Reshaping a minibinder for a ParB/Sulfiredoxin domain-containing protein

The starting design was a helical minibinder of 78 residues that rested its fourth helix against a ParB/Sulfiredoxin domain-containing protein from Actinomycetota. Nothing was measured in a lab: all structures and effects on binding described here were computed.

Target sequence: MTADQRFDLASARRAGERDELGAWVAEFLASPGSDNAELGEILSDQDLWWLGPVQVPIDQLHRLAGPPGDPVLVPVKDEDWRDDVEDLEEKVEEGWEPPPVVVTWRDDQMVLEDGNHRVEGMRRAGEREAWAVIGFHDPEHRERFRVPRS

Starting binder: GSMTLEEFERVLEELRERYPDDVELGKSEPVYEAIAELVREGRRITKADINAAFAALGSKAFFLYYALRRAVRERAAR

On that helix, the binder's Phe62 lay against target Leu88, Trp96 and Pro99, while its Phe63 sat between target Arg6 and Phe7 and the loop around Pro32. Binder Lys47, Arg69 and Arg73 formed salt bridges with an acidic target patch made of Asp80, Asp84 and Asp87. Binder residues 21 to 24 ran alongside the target's N-terminal segment. This design was the first running best.

The first mutant combined N51S, K60Y and F62Y, and its predicted affinity was sharply lowered. In the starting binder, Asn51 had hydrogen-bonded to target Asp87, Lys60 had only grazed the target, and Phe62 had occupied the nonpolar patch around target Trp96. The mutant could not be placed reliably, so contacts could not show which replacement was responsible.

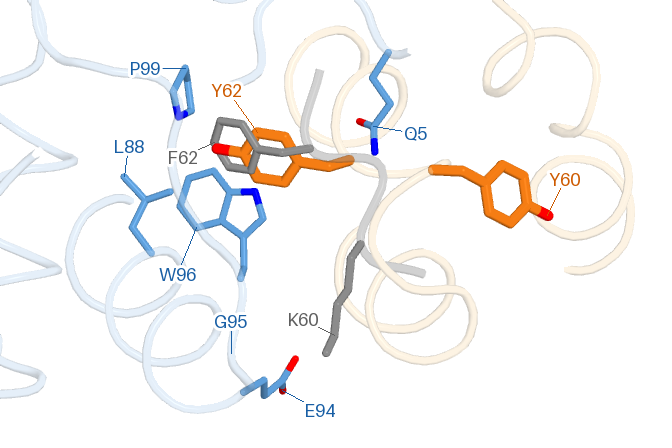
F62Y and K60Y overlaid on the earlier pose near target Leu88, Trp96 and Pro99, with old side chains gray, new ones orange and target residues blue. Only one of the repeated predictions is pictured each time, with dashes for its possible hydrogen bonds; the text goes by what most predictions agree on, which may be fewer bonds.

Owing to D22Y, F62Y and R69Y, the modelled complex weakened greatly and had no dependable arrangement. Binder Asp22 had hydrogen-bonded to the backbone of target Arg6, and binder Arg69 had paired with target Asp84 and Asp87. Tyrosine cannot supply arginine's positive charge, which may explain part of the loss.

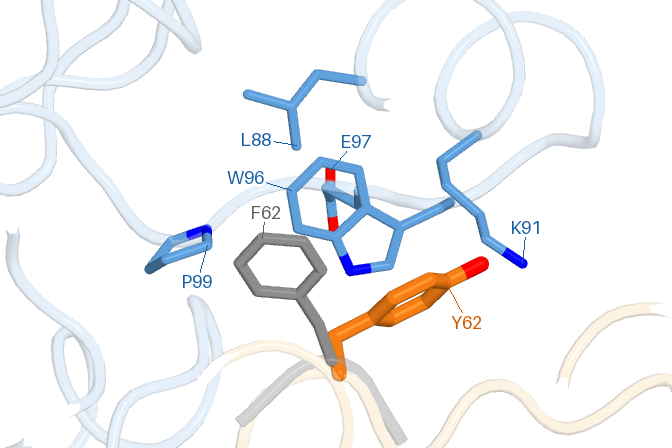
F62Y superimposed on the earlier pose, beside target Leu88, Lys91 and Trp96.

Together, Y19V, V23Y and F63R made the binder far less sticky in the prediction. Binder Tyr19 and Phe63 had both leaned on target Arg6, Phe7 and Pro32. No clear binding mode emerged, but removing both rings and bringing a positive charge near target Arg6 was plausibly costly.

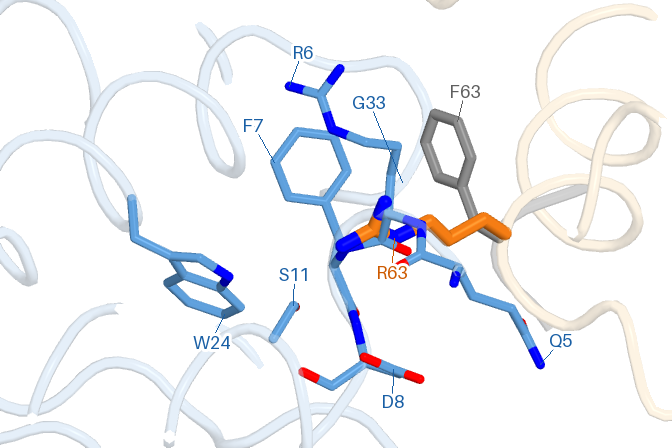
F63R set onto the earlier pose, with target Arg6, Phe7 and Gly33.

Predicted binding after G58D, F63W and R70H improved greatly. Binder Trp63 gave up the old ring's contact with target Arg6, but reached Phe28 and hydrogen-bonded to Ser31. Tryptophan offers a broader ring and an NH donor, which seemed to suit this partly aromatic, partly polar site. Binder His70 kept arginine's hydrogen bond to the backbone of target Ser34 and added one to that of Pro32, while binder Tyr66 gained contacts with target Leu88 and His117. Binder position 58 made no lasting contact before or after. Credit belonged to the replacements as a group, and all three entered the running best.

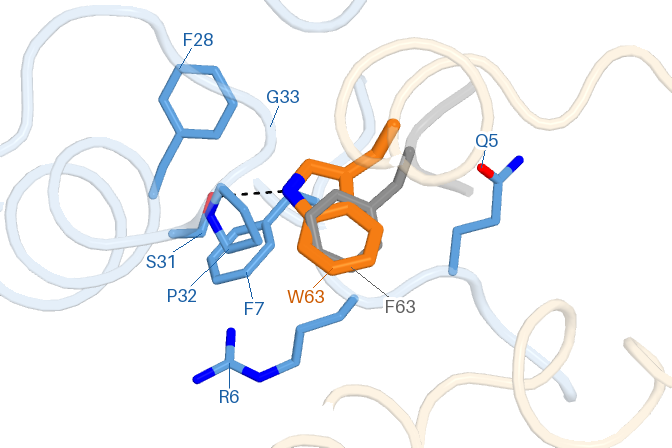
F63W among target Phe7, Phe28, Ser31 and Pro32.

Next came E24Q, F54N and Y66I, with computed affinity far below that of the running best. Binder Glu24 had touched target Gln5, binder Phe54 had rested on target Trp96, and binder Tyr66 had hydrogen-bonded to target Asp35 and His117. Losing aromatic surface may have hurt, though there was no trustworthy placement to check this against.

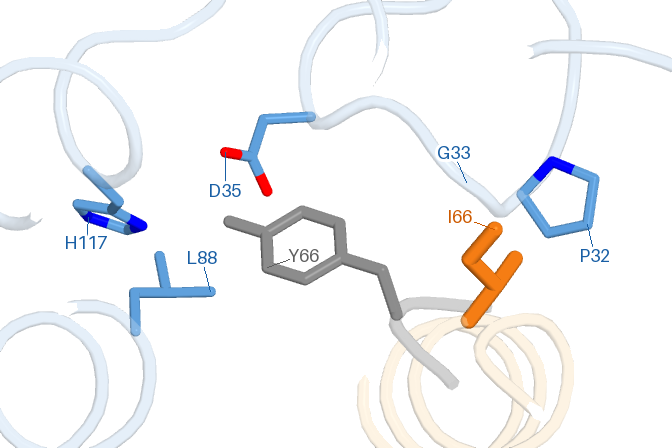
Y66I overlaid on the earlier pose, near target Asp35, Leu88 and His117.

With N51S and Y66M, the predicted complex strengthened. Binder Ser51 hydrogen-bonded to target Lys91, where asparagine had engaged Asp87. Target Asp87 now took a hydrogen bond from binder Tyr65, and binder Lys60 settled against target Gly95. Binder Met66 touched only target Gly33, giving up tyrosine's hydrogen bonds, so the gain may have come from the surrounding adjustments. Both replacements were carried forward. N51S had also been in the first mutant, a reminder that a losing combination does not condemn each member.

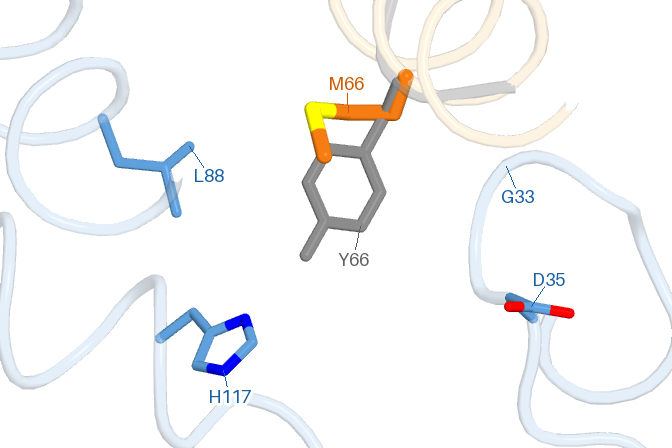
Y66M with target Gly33, Asp35, Leu88 and His117.

The replacements K60Y, F62Y and W63F left the binder much less sticky, as modelled. Binder Tyr60 kept target Trp96 but lost Gly95, binder Tyr62 lost target Leu88 and Pro98, and binder Phe63 lost target Phe28 and Ser31. Binder Phe54 also came away from target Trp96. Packing thinned at both aromatic sites, a likely reason for the drop.

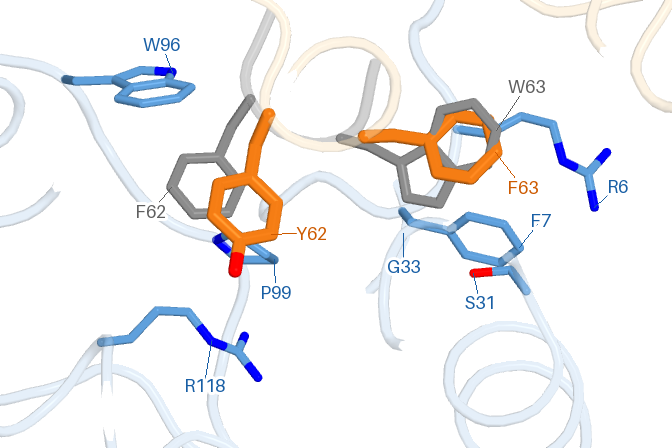
F62Y and W63F beside target Phe7, Ser31, Trp96 and Pro99.

Computed binding after D22T and W63D deteriorated severely, leaving no credible docked arrangement. Binder Asp22 had held the backbone of target Arg6, and binder Trp63 had filled the space by target Phe7 and Phe28. Aspartate is small and costly to take out of water, so it was probably a poor substitute for that ring.

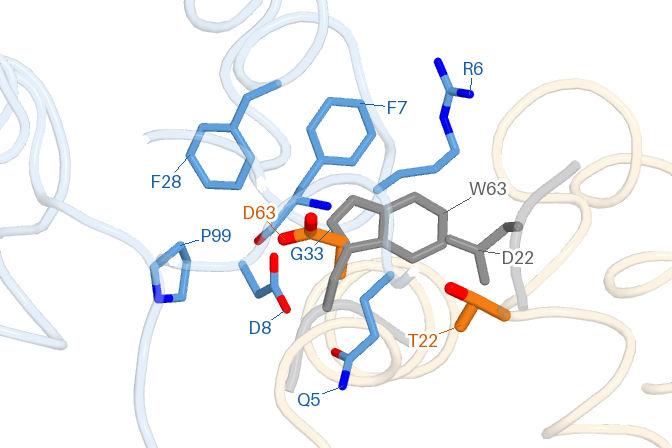
W63D and D22T placed on the earlier pose, near target Arg6, Phe7 and Phe28.

Another mutant paired K47H with E74P, and its expected affinity fell far below the running best. Binder Lys47 had formed a salt bridge with target Asp84, whereas histidine found no stable partner. Binder Pro74 removed a negative charge close to target Asp35, helpful in principle, but proline tends to disrupt helices. Binder Val23 also lost its backbone hydrogen bond to target Asp4, and a new contact between binder Leu15 and target Pro32 evidently did not compensate.

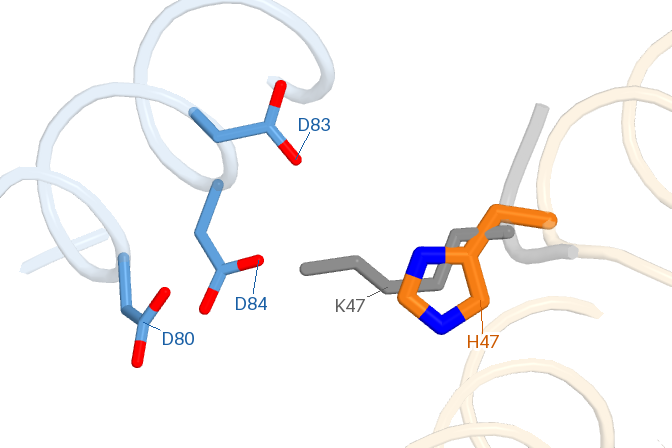
K47H facing target Asp80, Asp83 and Asp84.

As a result of V23H, K47H and W63Q, the complex was predicted to weaken greatly. Binder Val23 had lain against target Ala3 and Asp4, and the other replacements removed the binder's lysine partner for target Asp84 and its large ring beside target Phe28. Any of these could have mattered, since the mutant's position remained uncertain.

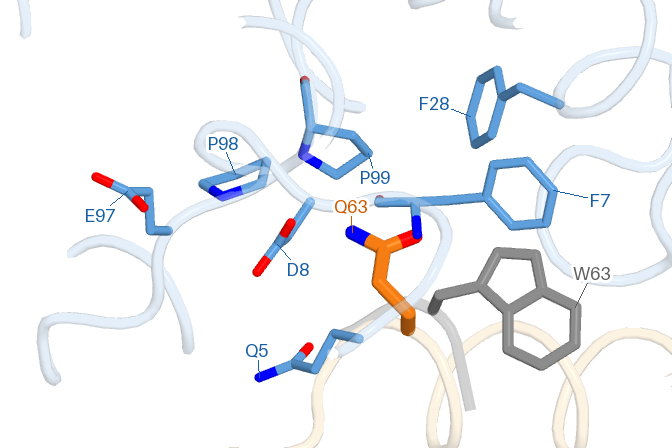
W63Q superimposed on the earlier pose, with target Phe7, Phe28 and Pro99.

F62Y and H70R rendered the modelled binder less sticky. Binder Arg70 hydrogen-bonded to the backbone of target Ser34, but lacked histidine's bond to Pro32 and its contact with Gly33. Binder Tyr62 touched the same target residues as phenylalanine. The cost could have come from a looser hold on the loop or from a hydroxyl in nonpolar surroundings.

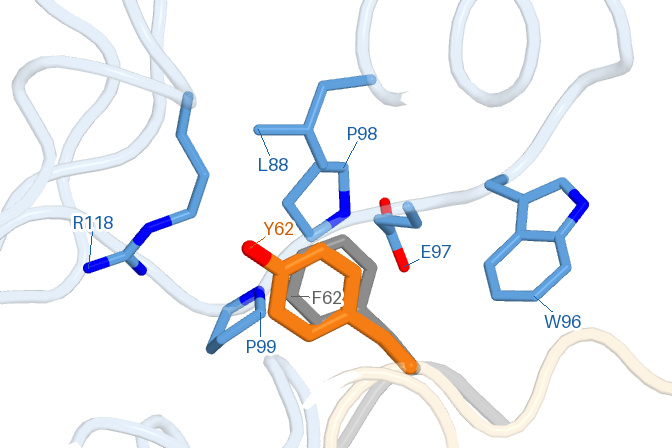
F62Y among target Leu88, Trp96, Pro98, Pro99 and Arg118.

After V23L, E24M and A67L, predicted binding deteriorated steeply. Binder Val23 and Glu24 had lined target Ala3 to Gln5, and the binder's small Ala67 had sat against target Pro32. Leucine may have crowded that spot, but without a reliable structure this remained a guess.

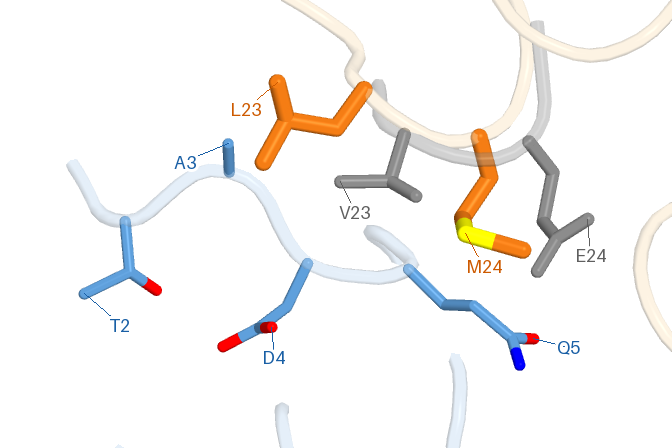
E24M and V23L set onto the earlier pose, along target Ala3, Asp4 and Gln5.

For the mutant carrying V23P, K47E and W63F, computed affinity was greatly lowered, and no convincing placement was found. Proline lacks a backbone NH, which binder Val23 may have needed to pair with target Asp4. Glutamate at binder position 47 would be expected to repel target Asp84, and phenylalanine could not copy tryptophan's side-chain hydrogen bonding near target Ser31.

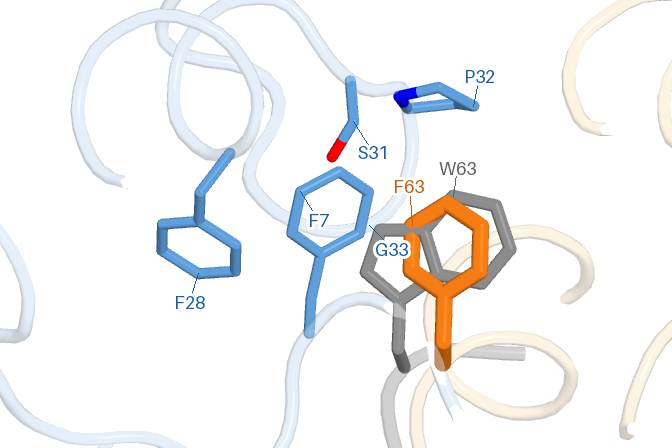
W63F overlaid on the earlier pose, beside target Phe7, Phe28 and Ser31.

Owing to V23P, W63F and H70R, the modelled complex became much weaker. Binder Pro23 touched target Ala3 but lost the backbone pairing with Asp4. Binder Phe63 regained target Arg6 while losing Phe28 and the hydrogen bond to Ser31. Binder Arg70 bonded to the backbone of target Ser31 and Ser34 in place of Pro32. Contacts also vanished at binder Ser51, Phe54 and Lys60, suggesting that the disturbance spread across the interface.

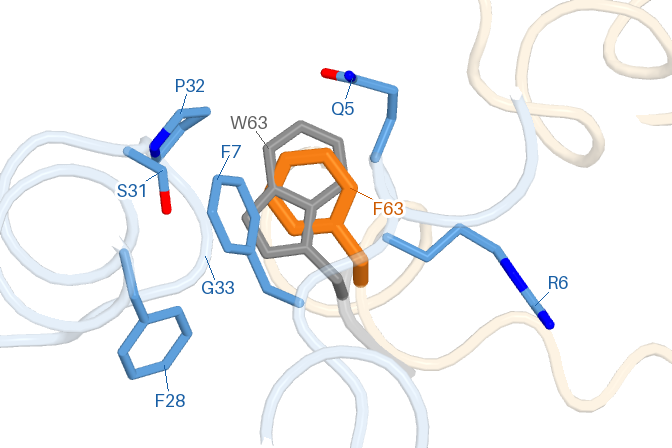
W63F with target Arg6, Phe7, Phe28 and Ser31.

The pair K60E and W63F made the binder less sticky, according to the prediction. Binder Glu60 stayed on target Trp96 but left Gly95, and binder Phe54 lost its contact with that tryptophan. Binder Phe63 again missed target Phe28 and the Ser31 hydrogen bond. This fitted a preference for tryptophan, although W63F was never tried alone.

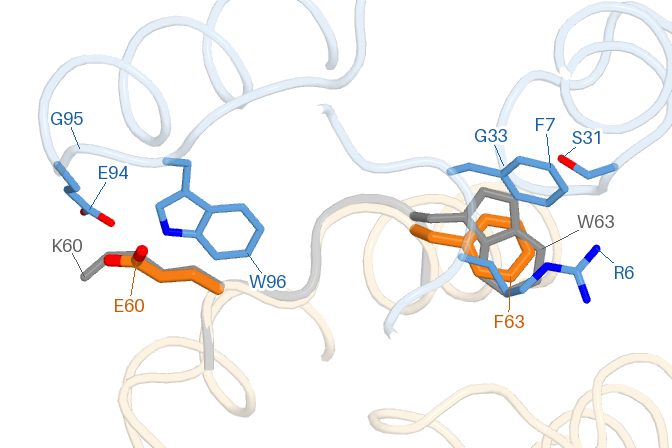
W63F and K60E near target Phe7, Ser31, Gly95 and Trp96.

Expected binding after A61F and Y65M was far poorer. Binder Tyr65 had hydrogen-bonded to target Asp87 and pressed against Asp87, Lys91 and Trp96, of which methionine kept only Lys91. Binder Phe61, like the alanine before it, hardly reached the target. Binder Ser51, Lys60 and Arg69 lost contacts too, while binder Leu15 gained target Pro32. The tyrosine's ring and hydroxyl may have helped organize this side of the interface.

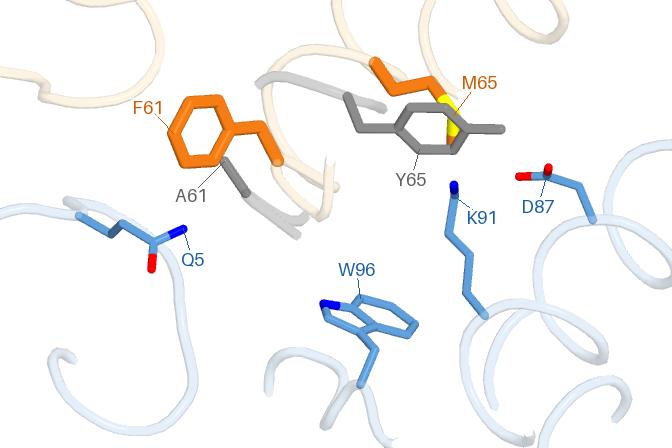
Y65M and A61F with target Gln5, Asp87, Lys91 and Trp96.

A further mutant brought R18Y, A61G and F62L, and its predicted affinity dropped far below the running best. Binder Arg18 had hydrogen-bonded to the backbone of target Ala30, and binder Phe62 had nestled among target Leu88, Trp96, Pro98, Pro99 and Arg118. Leucine might fill that site less well and glycine might loosen the adjoining binder loop, but the mutant could not be positioned with any certainty.

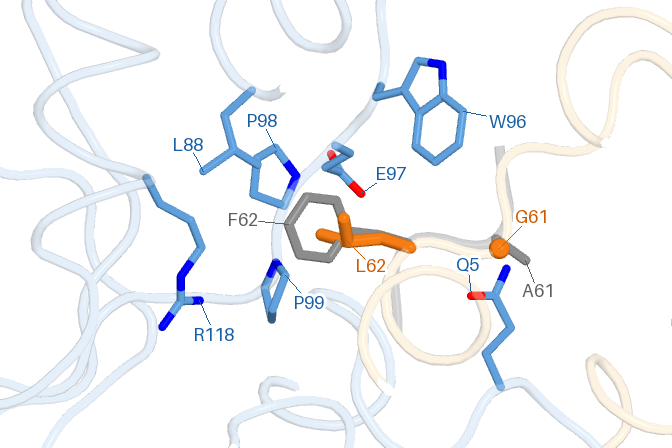
F62L and A61G placed on the earlier pose, near target Leu88, Trp96 and Pro99.

The best design overall was the sixth mutant, carrying N51S, G58D, F63W, Y66M and R70H. Its interface was modelled with confidence, and it was predicted to bind far better than the start.

Final binder: GSMTLEEFERVLEELRERYPDDVELGKSEPVYEAIAELVREGRRITKADISAAFAALDSKAFWLYMALRHAVRERAAR

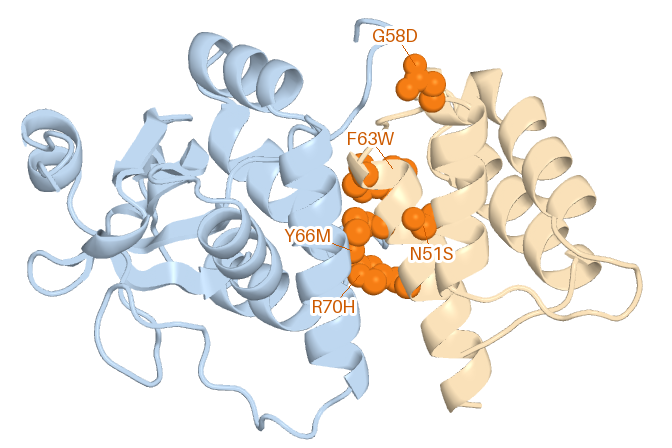
The whole final complex, with the target pale blue, the binder pale orange and side chains that differ from the start as orange spheres.

Because replacements always came in groups, the preferences at single positions are inferences. The predictions favored an aromatic core on the binder's fourth helix: phenylalanine at 62 for the patch around target Trp96, tryptophan at 63 to reach target Phe28 and bond to Ser31, and tyrosine at 65 for target Asp87 and Lys91. Along the target's Pro32 loop, they favored a small binder residue at 67 and histidine at 70, with methionine at 66 doing well alongside serine at 51.

Around that core, the favored binder kept positive side chains at 47, 69 and 73 opposite the target's aspartates, Phe54 and Lys60 against target Trp96, and Asp22 and Val23 bonded to the target's N-terminal backbone. The predictions argued against combinations that put a smaller or charged residue at binder position 63, tyrosine or leucine at 62, or proline at 23 or 74, and against those that removed positive charge facing the acidic patch.